The binder covered a mixed surface on its target, Methyltransferase small from Desulfovibrionales, whose sequence here may be one domain of the protein. Two exposed strands of the target offered backbone groups for pairing, and beside them lay a greasy hollow of leucine, isoleucine and tyrosine. Around this ran charged ground, with lysines near the strands and acidic residues along a helix, and a loop rich in polar side chains closed the far side. The structures and the verdicts on binding below all came from computation; nothing was measured.

Target sequence: MKYSEMDLVSLQSLAEQKFTLFFEPLKVADIELHIAQIKDLEQYLDKLVESQEQINLPYWAKIWPASLLLSYFLLKYLPAEGKVLEIGAGLGICGLFLAAKGMEVTISDVEEDALLFAQINILKNNLQKKARVQKVDFTTAVLQEKYDYIIGSEVLYLEDTYRPLLKFFLKNLKNNSQSEVILAQNYTRKAKKFFSLAQKEFHIQEKTIGYKSQDPEDKEKFLCQIYRMRAKKHV
Starting binder sequence: MASYLNKKLSIEEVEDENVEEYDQVLSEEDLKIIEKQGKALDKQAELISSGPDFSEEEIDDFLKQVKFFFLTLIPV

Computed backbone of the complex, before any changes:
Amino acid sequence: MKYSEMDLVSLQSLAEQKFTLFFEPLKVADIELHIAQIKDLEQYLDKLVESQEQINLPYWAKIWPASLLLSYFLLKYLPAEGKVLEIGAGLGICGLFLAAKGMEVTISDVEEDALLFAQINILKNNLQKKARVQKVDFTTAVLQEKYDYIIGSEVLYLEDTYRPLLKFFLKNLKNNSQSEVILAQNYTRKAKKFFSLAQKEFHIQEKTIGYKSQDPEDKEKFLCQIYRMRAKKHV
Amino acid sequence: MASYLNKKLSIEEVEDENVEEYDQVLSEEDLKIIEKQGKALDKQAELISSGPDFSEEEIDDFLKQVKFFFLTLIPV
């Protein structure tokens, strides 16, 4: 499906064949975006499982805390120029904020429904000059271009993908000293096996970032680890 | 600063000595159990989608597990 050739009304009509949508404001730093989400996820899950057809559980459909914190980090620390690839993007949160900052962004996932929602989000926020979607399975993909930054939020939950993922980073990251892979995940995940493999090819820096609710009666909080990975020079 | 779902969130870079202010709800072992459960649910979804006969009770039980997982376990 060529979502980039469709207008917003047509894309929403396509999505409404399967989902009920609503748009929620999401603000990080001084940038506010409007993000399409599935209205009533529980009702959608009922329908999905009871259909017994192509049950694809909708991990892509949630706004994950690590994506919010990665967005904040990237807005603060990345320059306003360069080519970015977001992998496992889901709704495209991080990529959308970087596009709003002025970077050239490809928002990628394997899930067609994720790409549909990400394209809706691009158009809803008038980001089509800076952002595009692309279906990418990083275990098999051969990309036509290299990127200044490759970013991913909560992408290290499948150990079987670690070696293919490292190969993907090495092939698709630009070969210069400023290029980085930047990953974010729940602080407690650790992913020691991945970073044990990655440290052979990358210099890795870590940063811990978190949020707390500003409402003193709300105890919601989340802690995230950010990993900045720059390819080592061999020779 | 972020705002989302009618919530305002204070975002900060966290020094090592302040990590305990963020008490992890789940240990690394707990996260691995959750991920293993997610894999099991994905496998069951594939089996149901492939057309083997499953009773109404089995489908109901699977749905309850999916709802618990998506609405309770993984939102955080």
């Amino acid at each position: 499906m060529k979502y980039s050739e469709m207008d917003l009304v047509s894309l929403q009509s396509l999505a409404e064949q399967k989902f009920t949508l609503f748009f929620e404001p999401l603000k990080v730093a001084d940038i506010e975006l409007h993000i399409a989400q599935i209205k009533d996820l529980e009702q959608y899950l009922d329908k999905l499982v009871e259909s017994q057809e192509q049950i694809n559980l909708p991990y892509w459909a949630k706004i994950w805390p690590a994506s919010l914190l990665l967005s904040y980090f990237l807005l603060k620390y990345l320059p306003a120029e360069g080519k970015v690839l977001e992998i496992g993007a889901g709704l495209g949160i991080c990529g959308l904020f970087l596009a709003a900052k002025g970077m050239e962004v490809t928002i990628s996932d394997v899930e067609e429904d994720a790409l549909l929602f990400a394209q809706i989000n691009i158009l809803k926020n008038n980001l089509q000059k800076k952002a595009r979607v692309q279906k990418v399975d990083f275990t098999t993909a051969v990309l036509q271009e290299k990127y200044d930054y490759i970013i991913g939020s909560e992408v290290l939950y499948l150990e079987d993908t670690y070696r293919p993922l490292l190969k993907f980073f090495l092939k698709n990251l630009k070969n210069n000293s400023q290029s980085e892979v930047i990953l974010a995940q729940n602080y407690t995940r650790k992913a020691k096996k991945f970073f044990s493999l990655a440290q052979k090819e990358f210099h890795i820096q870590e940063k811990t970032i978190g949020y707390k609710s500003q409402d003193p009666e709300d105890k919601e909080k989340f802690l995230c680890q950010i990993y900045r990975m720059r390819a080592k020079k061999h020779v | 600063m972020a705002s989302y779902l009618n919530k305002k969130l204070s975002i900060e870079e966290v020094e090592d000595e302040n990590v305990e202010e963020y008490d992890q709800v789940l240990s690394e072992e707990d996260l691995k159990i959750i991920e293993k459960q997610g894999k099991a649910l994905d496998k069951q979804a594939e089996l149901i989608s492939s057309g083997p006969d499953f009773s109404e009770e089995e489908i109901d039980d699977f749905l309850k597990q999916v709802k618990f997982f998506f609405l309770t376990l993984i939102p955080v």

In the starting model, the binder's first strand paired with the target around K27, and its second strand paired with the target from T208 to Q214. Binder I11, on that second strand, pointed into the hollow formed by target L69, Y72 and I209. The binder's second and third helices lay across the target's helical face and the loop from Q52 to Y59. Each step below was compared with the parent sequence, meaning the best design so far.

The first step made the change L41M in the binder's second helix. Binding to the target under L41M was predicted to be impaired, so the parent sequence stayed as it was. L41 had made only light contact with target L57, and M41 touched L57 and Y59 just as lightly. The whole pose shifted: binder Q24 gained a hydrogen bond to target N186, while binder L31 lost its packing on T188. These contacts did not explain the result.

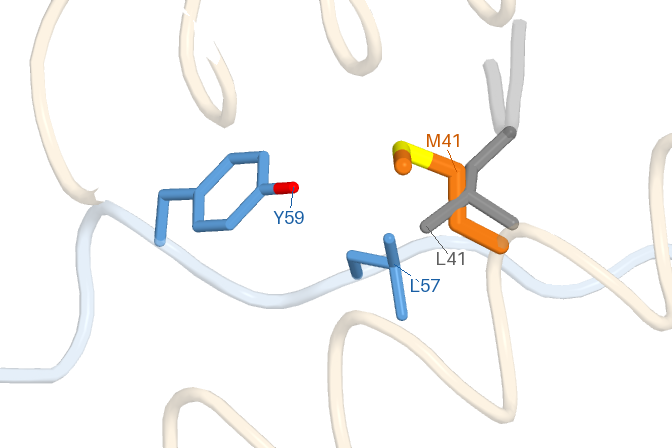
The L41M change near target L57 and Y59, with the old side chain in gray, the new one in orange and the target's residues in blue. These views use one predicted model apiece and draw its polar contacts as dashes; the text counts only contacts that most of the models share.

The next step joined two changes, L9W on the second strand and D42Y in the second helix. The verdict on the L9W/D42Y variant was that it would bind the target worse, and the parent sequence was kept. L9 had packed on target Y211 and S213; W9 kept only Y211. D42 had held a hydrogen bond to target Y59, whereas Y42 merely brushed L57. The pairing of binder S3 with target K27 also disappeared. The lost polar contact and the disturbed strand may both have contributed, but the paired changes could not be told apart.

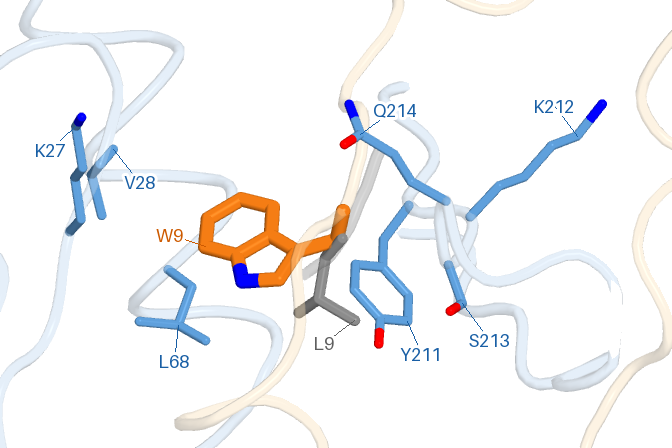
The L9W change near target Y211, K212 and S213.

Then came I11V, in the greasy hollow, together with L63Y in the third helix. The flag on I11V/L63Y was a possible affinity loss, and a large one in the prediction; the parent sequence stood. V11 still packed on target L69 and Y72 but no longer reached I209. Y63 kept its neighbors D46 and V49, added L45, and formed a hydrogen bond to D46. Since position 63 gained contacts, the shorter side chain at 11 was the likelier weakness, though the pair left this unproven.

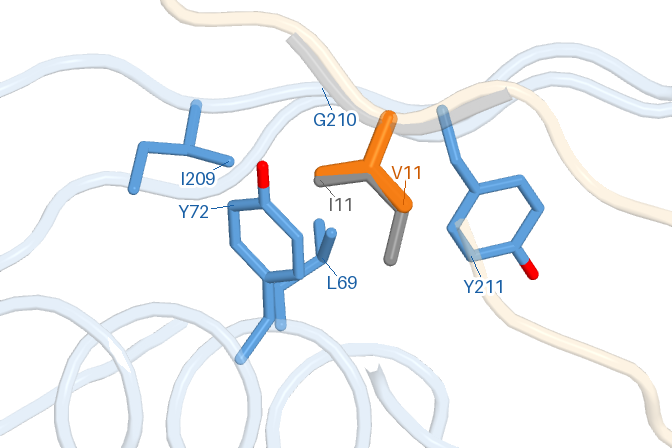
The I11V change near target L69, Y72 and I209.

The following step was E28L, at the start of the second helix. If the binder were given E28L, it would likely bind the target no differently, and the parent sequence was retained. E28 had packed on target R189 and K190, while L28 made only faint contact with T188 and R189. Elsewhere, binder V25 gained packing on target L223. No salt bridge had been modelled for E28, which may be why losing its charge cost so little.

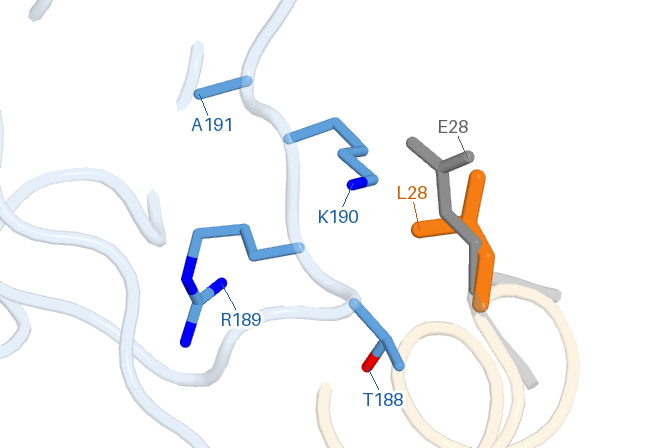
The E28L change near target T188, R189 and K190.

A2I on the first strand and E13D at the end of the second were tried together. Engagement of the target by the A2I/E13D variant was predicted to persist about unchanged, and the parent sequence went forward unaltered. I2 kept the contact with target V28 and added L68. E13 had formed salt bridges with target K76 and K207 and a hydrogen bond to Y77; the shorter D13 kept only K207. Added greasy contact may have offset lost polar contact, but neither change was tested alone.

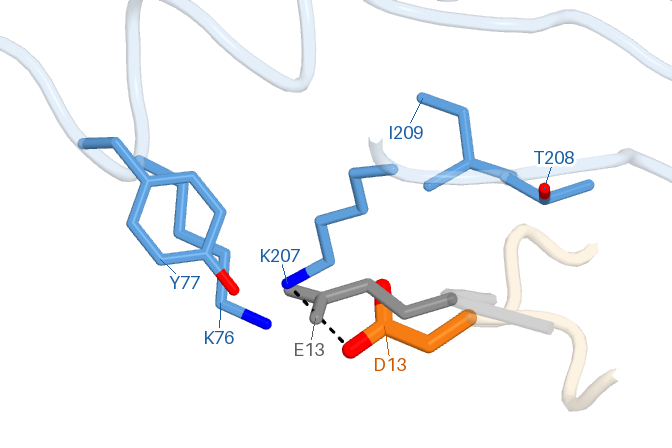
The E13D change near target K76, Y77 and K207.

The next step paired K7L, on the second strand, with V19M, in the first helix. The K7L/V19M mutant was expected to bind the target less avidly than the parent sequence, which was therefore kept. K7 had formed a salt bridge with target E220, and L7 found no steady partner. V19 had packed on target Y187 and L223; M19 touched them, and T208, only lightly. Contacts of the binder's first strand with target V28 and K27 were lost too. Leucine cannot replace a charge, which may account for part of the loss, but the share of each change remained unknown.

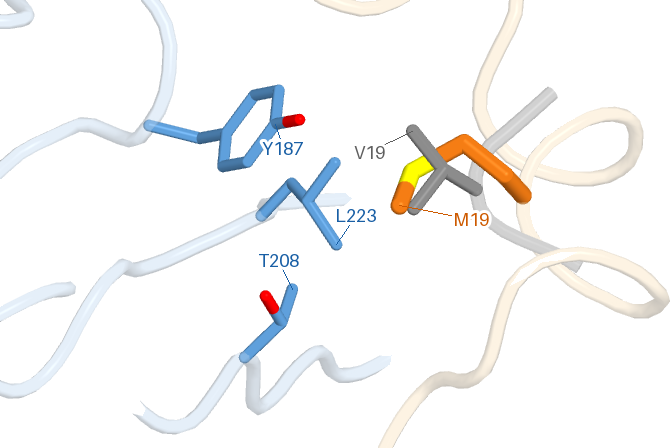
The V19M change near target Y187, T208 and L223.

Q37M followed, in the second helix. Binding to the target under Q37M was predicted to be improved, and this variant became the new parent sequence. Q37 had made no steady contact with the target; M37 packed on L45, L57 and Y59. The pose shifted as it had under L41M, with the same new hydrogen bond from binder Q24 to target N186, so that shift alone was a poor explanation. More likely, a greasy side chain suited this largely greasy patch better than a polar one.

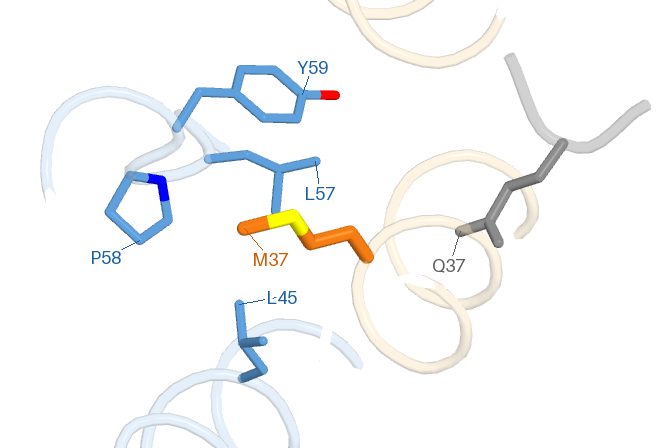
The Q37M change near target L45, L57 and Y59, with the old binder laid onto the new pose.

F54G altered the loop between the binder's second and third helices. The short account of the F54G variant was that it was predicted to bind the target about the same, and the parent sequence was kept. Binder F54 had packed on target Q54, and G54 had no side chain with which to do so. Nearby, binder A40 gained packing on target I55, and the side chain of binder K43 gained a hydrogen bond to the backbone of S51. An aromatic ring resting on one polar residue was apparently worth little here.

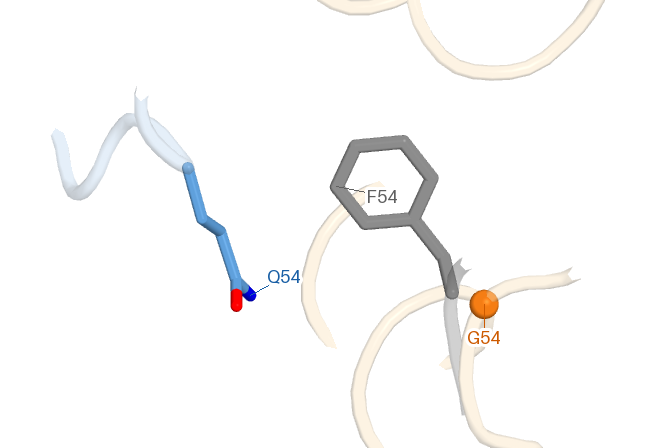
The F54G change in the binder near target Q54.

The step after that was P75Y, in the tail beyond the third helix. The flag on P75Y was a possible no-op for affinity, and the parent sequence was unchanged. P75 had only grazed target R189, while Y75 packed on N186 and F222. Binder Q24 also gained packing on target L223, but binder V76 lost its packing on T188. The larger ring found new neighbors, yet the contacts did not show why they added nothing to predicted binding.

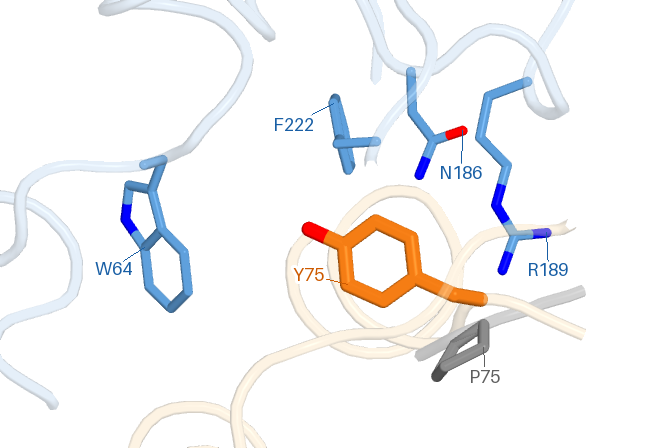
The P75Y change near target N186, R189 and F222.

I11T returned to the greasy hollow, joined by E58Q in the third helix. If the binder were given I11T/E58Q, it would likely bind the target far worse, and the parent sequence was retained. The model could not place this variant with any confidence, so there were no new contacts to read. In the parent, I11 had packed on target L69, Y72 and I209, and E58 had only skimmed Q54. Putting a smaller, more polar side chain in the hollow was a plausible cause, though the pair did not isolate it.

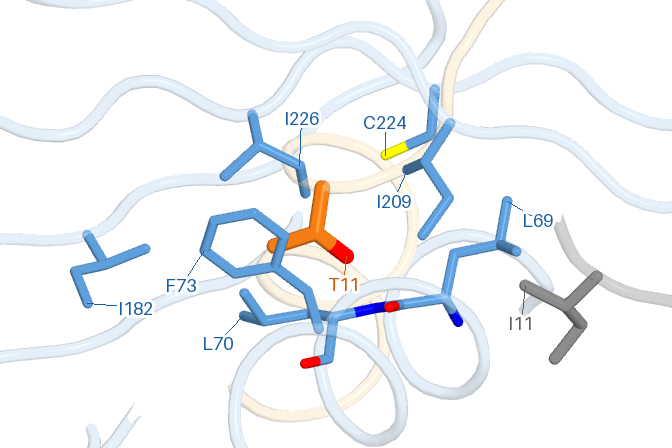
The I11T variant laid onto the earlier design's pose, near target L69, L70, F73 and I209.

Next, L9M on the second strand was combined with K36R in the second helix. Engagement of the target by the L9M/K36R variant was predicted to persist about unchanged, and the parent sequence remained. M9 held on to target Y211 and exchanged S213 for K212. K36 had formed a salt bridge with target D46; R36 formed salt bridges with both E42 and D46. Both replacements preserved the character of the original side chain, greasy at 9 and positive at 36, which may explain the small effect.

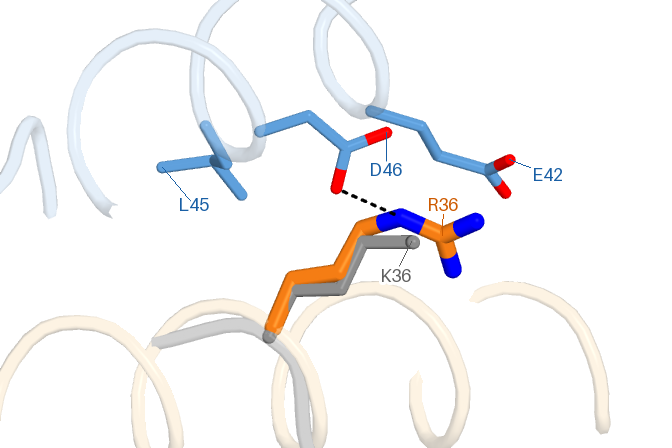
The K36R change near target E42, L45 and D46.

D61N and L71F, both in the third helix, were made together. The D61N/L71F mutant was expected to bind the target more avidly than the parent sequence, and it became the new parent. D61 had formed a hydrogen bond to target Q54; N61 formed one to N56 instead. L71 had packed on target Y157, while F71 packed on L156, Y157 and R189 and kept its backbone hydrogen bond to R189. The wider contact of the aromatic ring may have helped, but the credit could not be divided between the two changes.

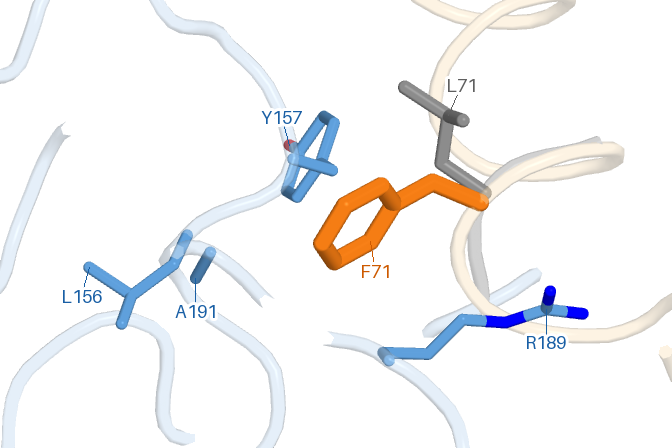
The L71F change near target L156, Y157 and R189.

The next step was F68Y, also in the third helix. Binding to the target under F68Y was predicted to be preserved, and the parent sequence stayed in place. Both F68 and Y68 packed on target Y59 and Y157. The added hydroxyl gained no recorded partner, and the aromatic ring kept its neighbors, consistent with a neutral result.

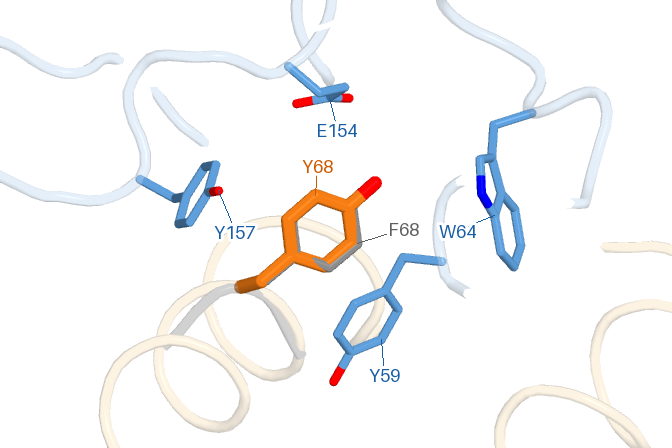
The F68Y change near target Y59 and Y157.

S10D changed the middle of the second strand. The outcome for the S10D variant was predicted binding about the same as before, so the parent sequence was kept. Both S10 and D10 paired through the backbone with target K212 and formed a hydrogen bond to Q214; D10 also packed on Q214. The main contacts survived, which fits the lack of a clear effect.

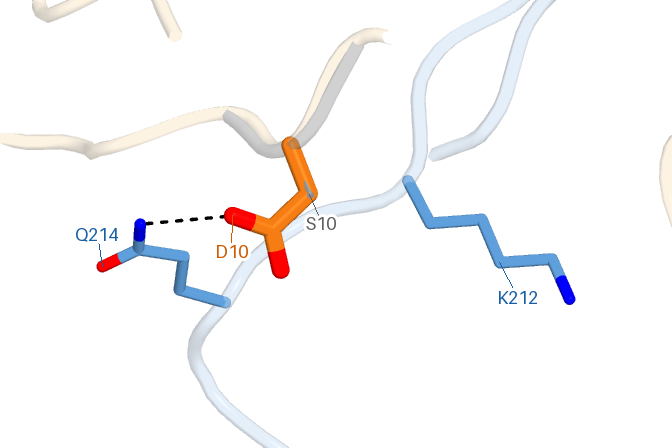
The S10D change near target K212 and Q214.

I11S tested the hollow with a single change. The flag on I11S was a possible affinity loss, and the parent sequence stood. I11 had packed on target L69, Y72 and I209; S11 kept only Y72. Binder K8 also lost its backbone pairing with target Q214, and binder A2 its packing on V28. A small polar side chain probably filled this greasy site poorly.

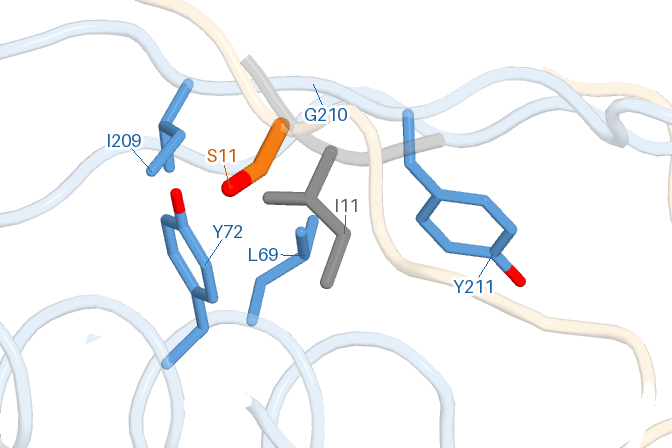
The I11S change near target L69, Y72 and I209.

Another step joined E12Y, on the second strand, with L41F in the second helix. If the binder were given E12Y/L41F, it would likely bind the target far worse, and the parent sequence was not replaced. Y12 kept the backbone pairing with target G210 and added packing on G210, Y211 and L223. F41 packed on target L57, as L41 had. Against these gains, binder V14 lost I209 and L223, and binder E21 lost its salt bridge with K212. That lost charge pairing may have contributed, but the contacts did not explain so large a drop, nor which change caused it.

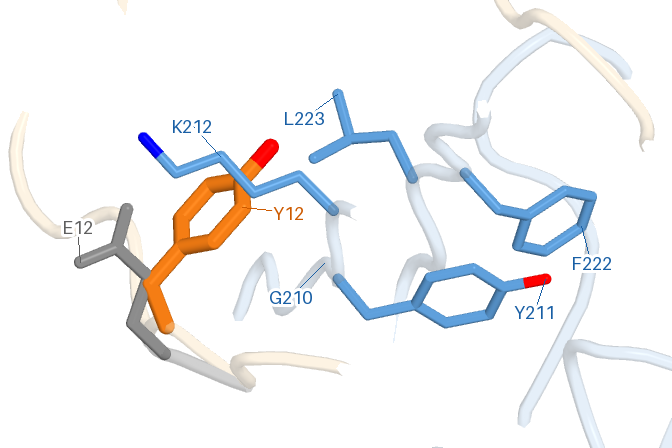
The E12Y change near target G210, Y211 and L223.

The best design overall was thus the starting sequence with Q37M, D61N and L71F, predicted to bind far better than the start.

Final binder sequence: MASYLNKKLSIEEVEDENVEEYDQVLSEEDLKIIEKMGKALDKQAELISSGPDFSEEEIDNFLKQVKFFFFTLIPV

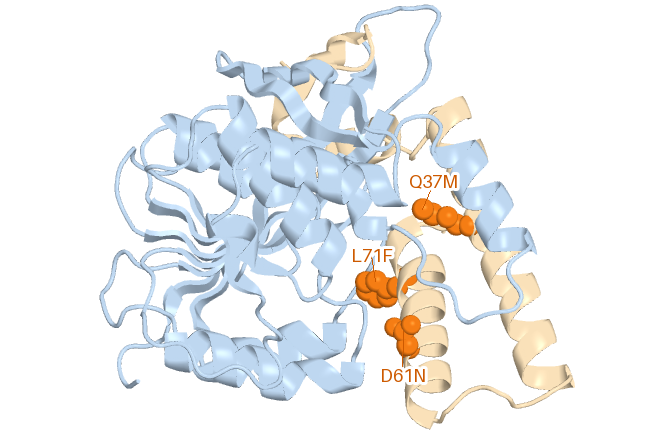
The whole final complex, with the target in pale blue, the binder in pale orange and the side chains that differ from the start as orange spheres.

The predictions favored a binder that kept its two strands paired with the target and filled the greasy hollow between target L69, Y72 and I209. Position 11 wanted isoleucine: serine alone was worse, and valine and threonine each appeared in pairs that did far worse. Position 37 wanted a greasy side chain, such as methionine, against target L45, L57 and Y59. At 71, phenylalanine against L156, Y157 and R189 looked favorable, as did asparagine at 61, though the two were only tested together.

Charge mattered less evenly. A positive side chain at 36 suited target E42 and D46, whether lysine or arginine. Keeping K7 opposite target E220 seemed prudent, but its loss was tested only alongside V19M. Leucine at 41 was also best left alone, since methionine was worse and phenylalanine belonged to a pair that did far worse. Tyrosine at 12 was suspect for the same reason.

Other positions were forgiving: 10, 28, 54, 68 and 75 each took the one change tried without a clear predicted effect. Position 9 accepted methionine within a neutral pair, while tryptophan there came in a pair that did worse. Above all, the predictions warned against shrinking or adding polarity to the side chain in the hollow, and against assuming that more contacts mean better binding.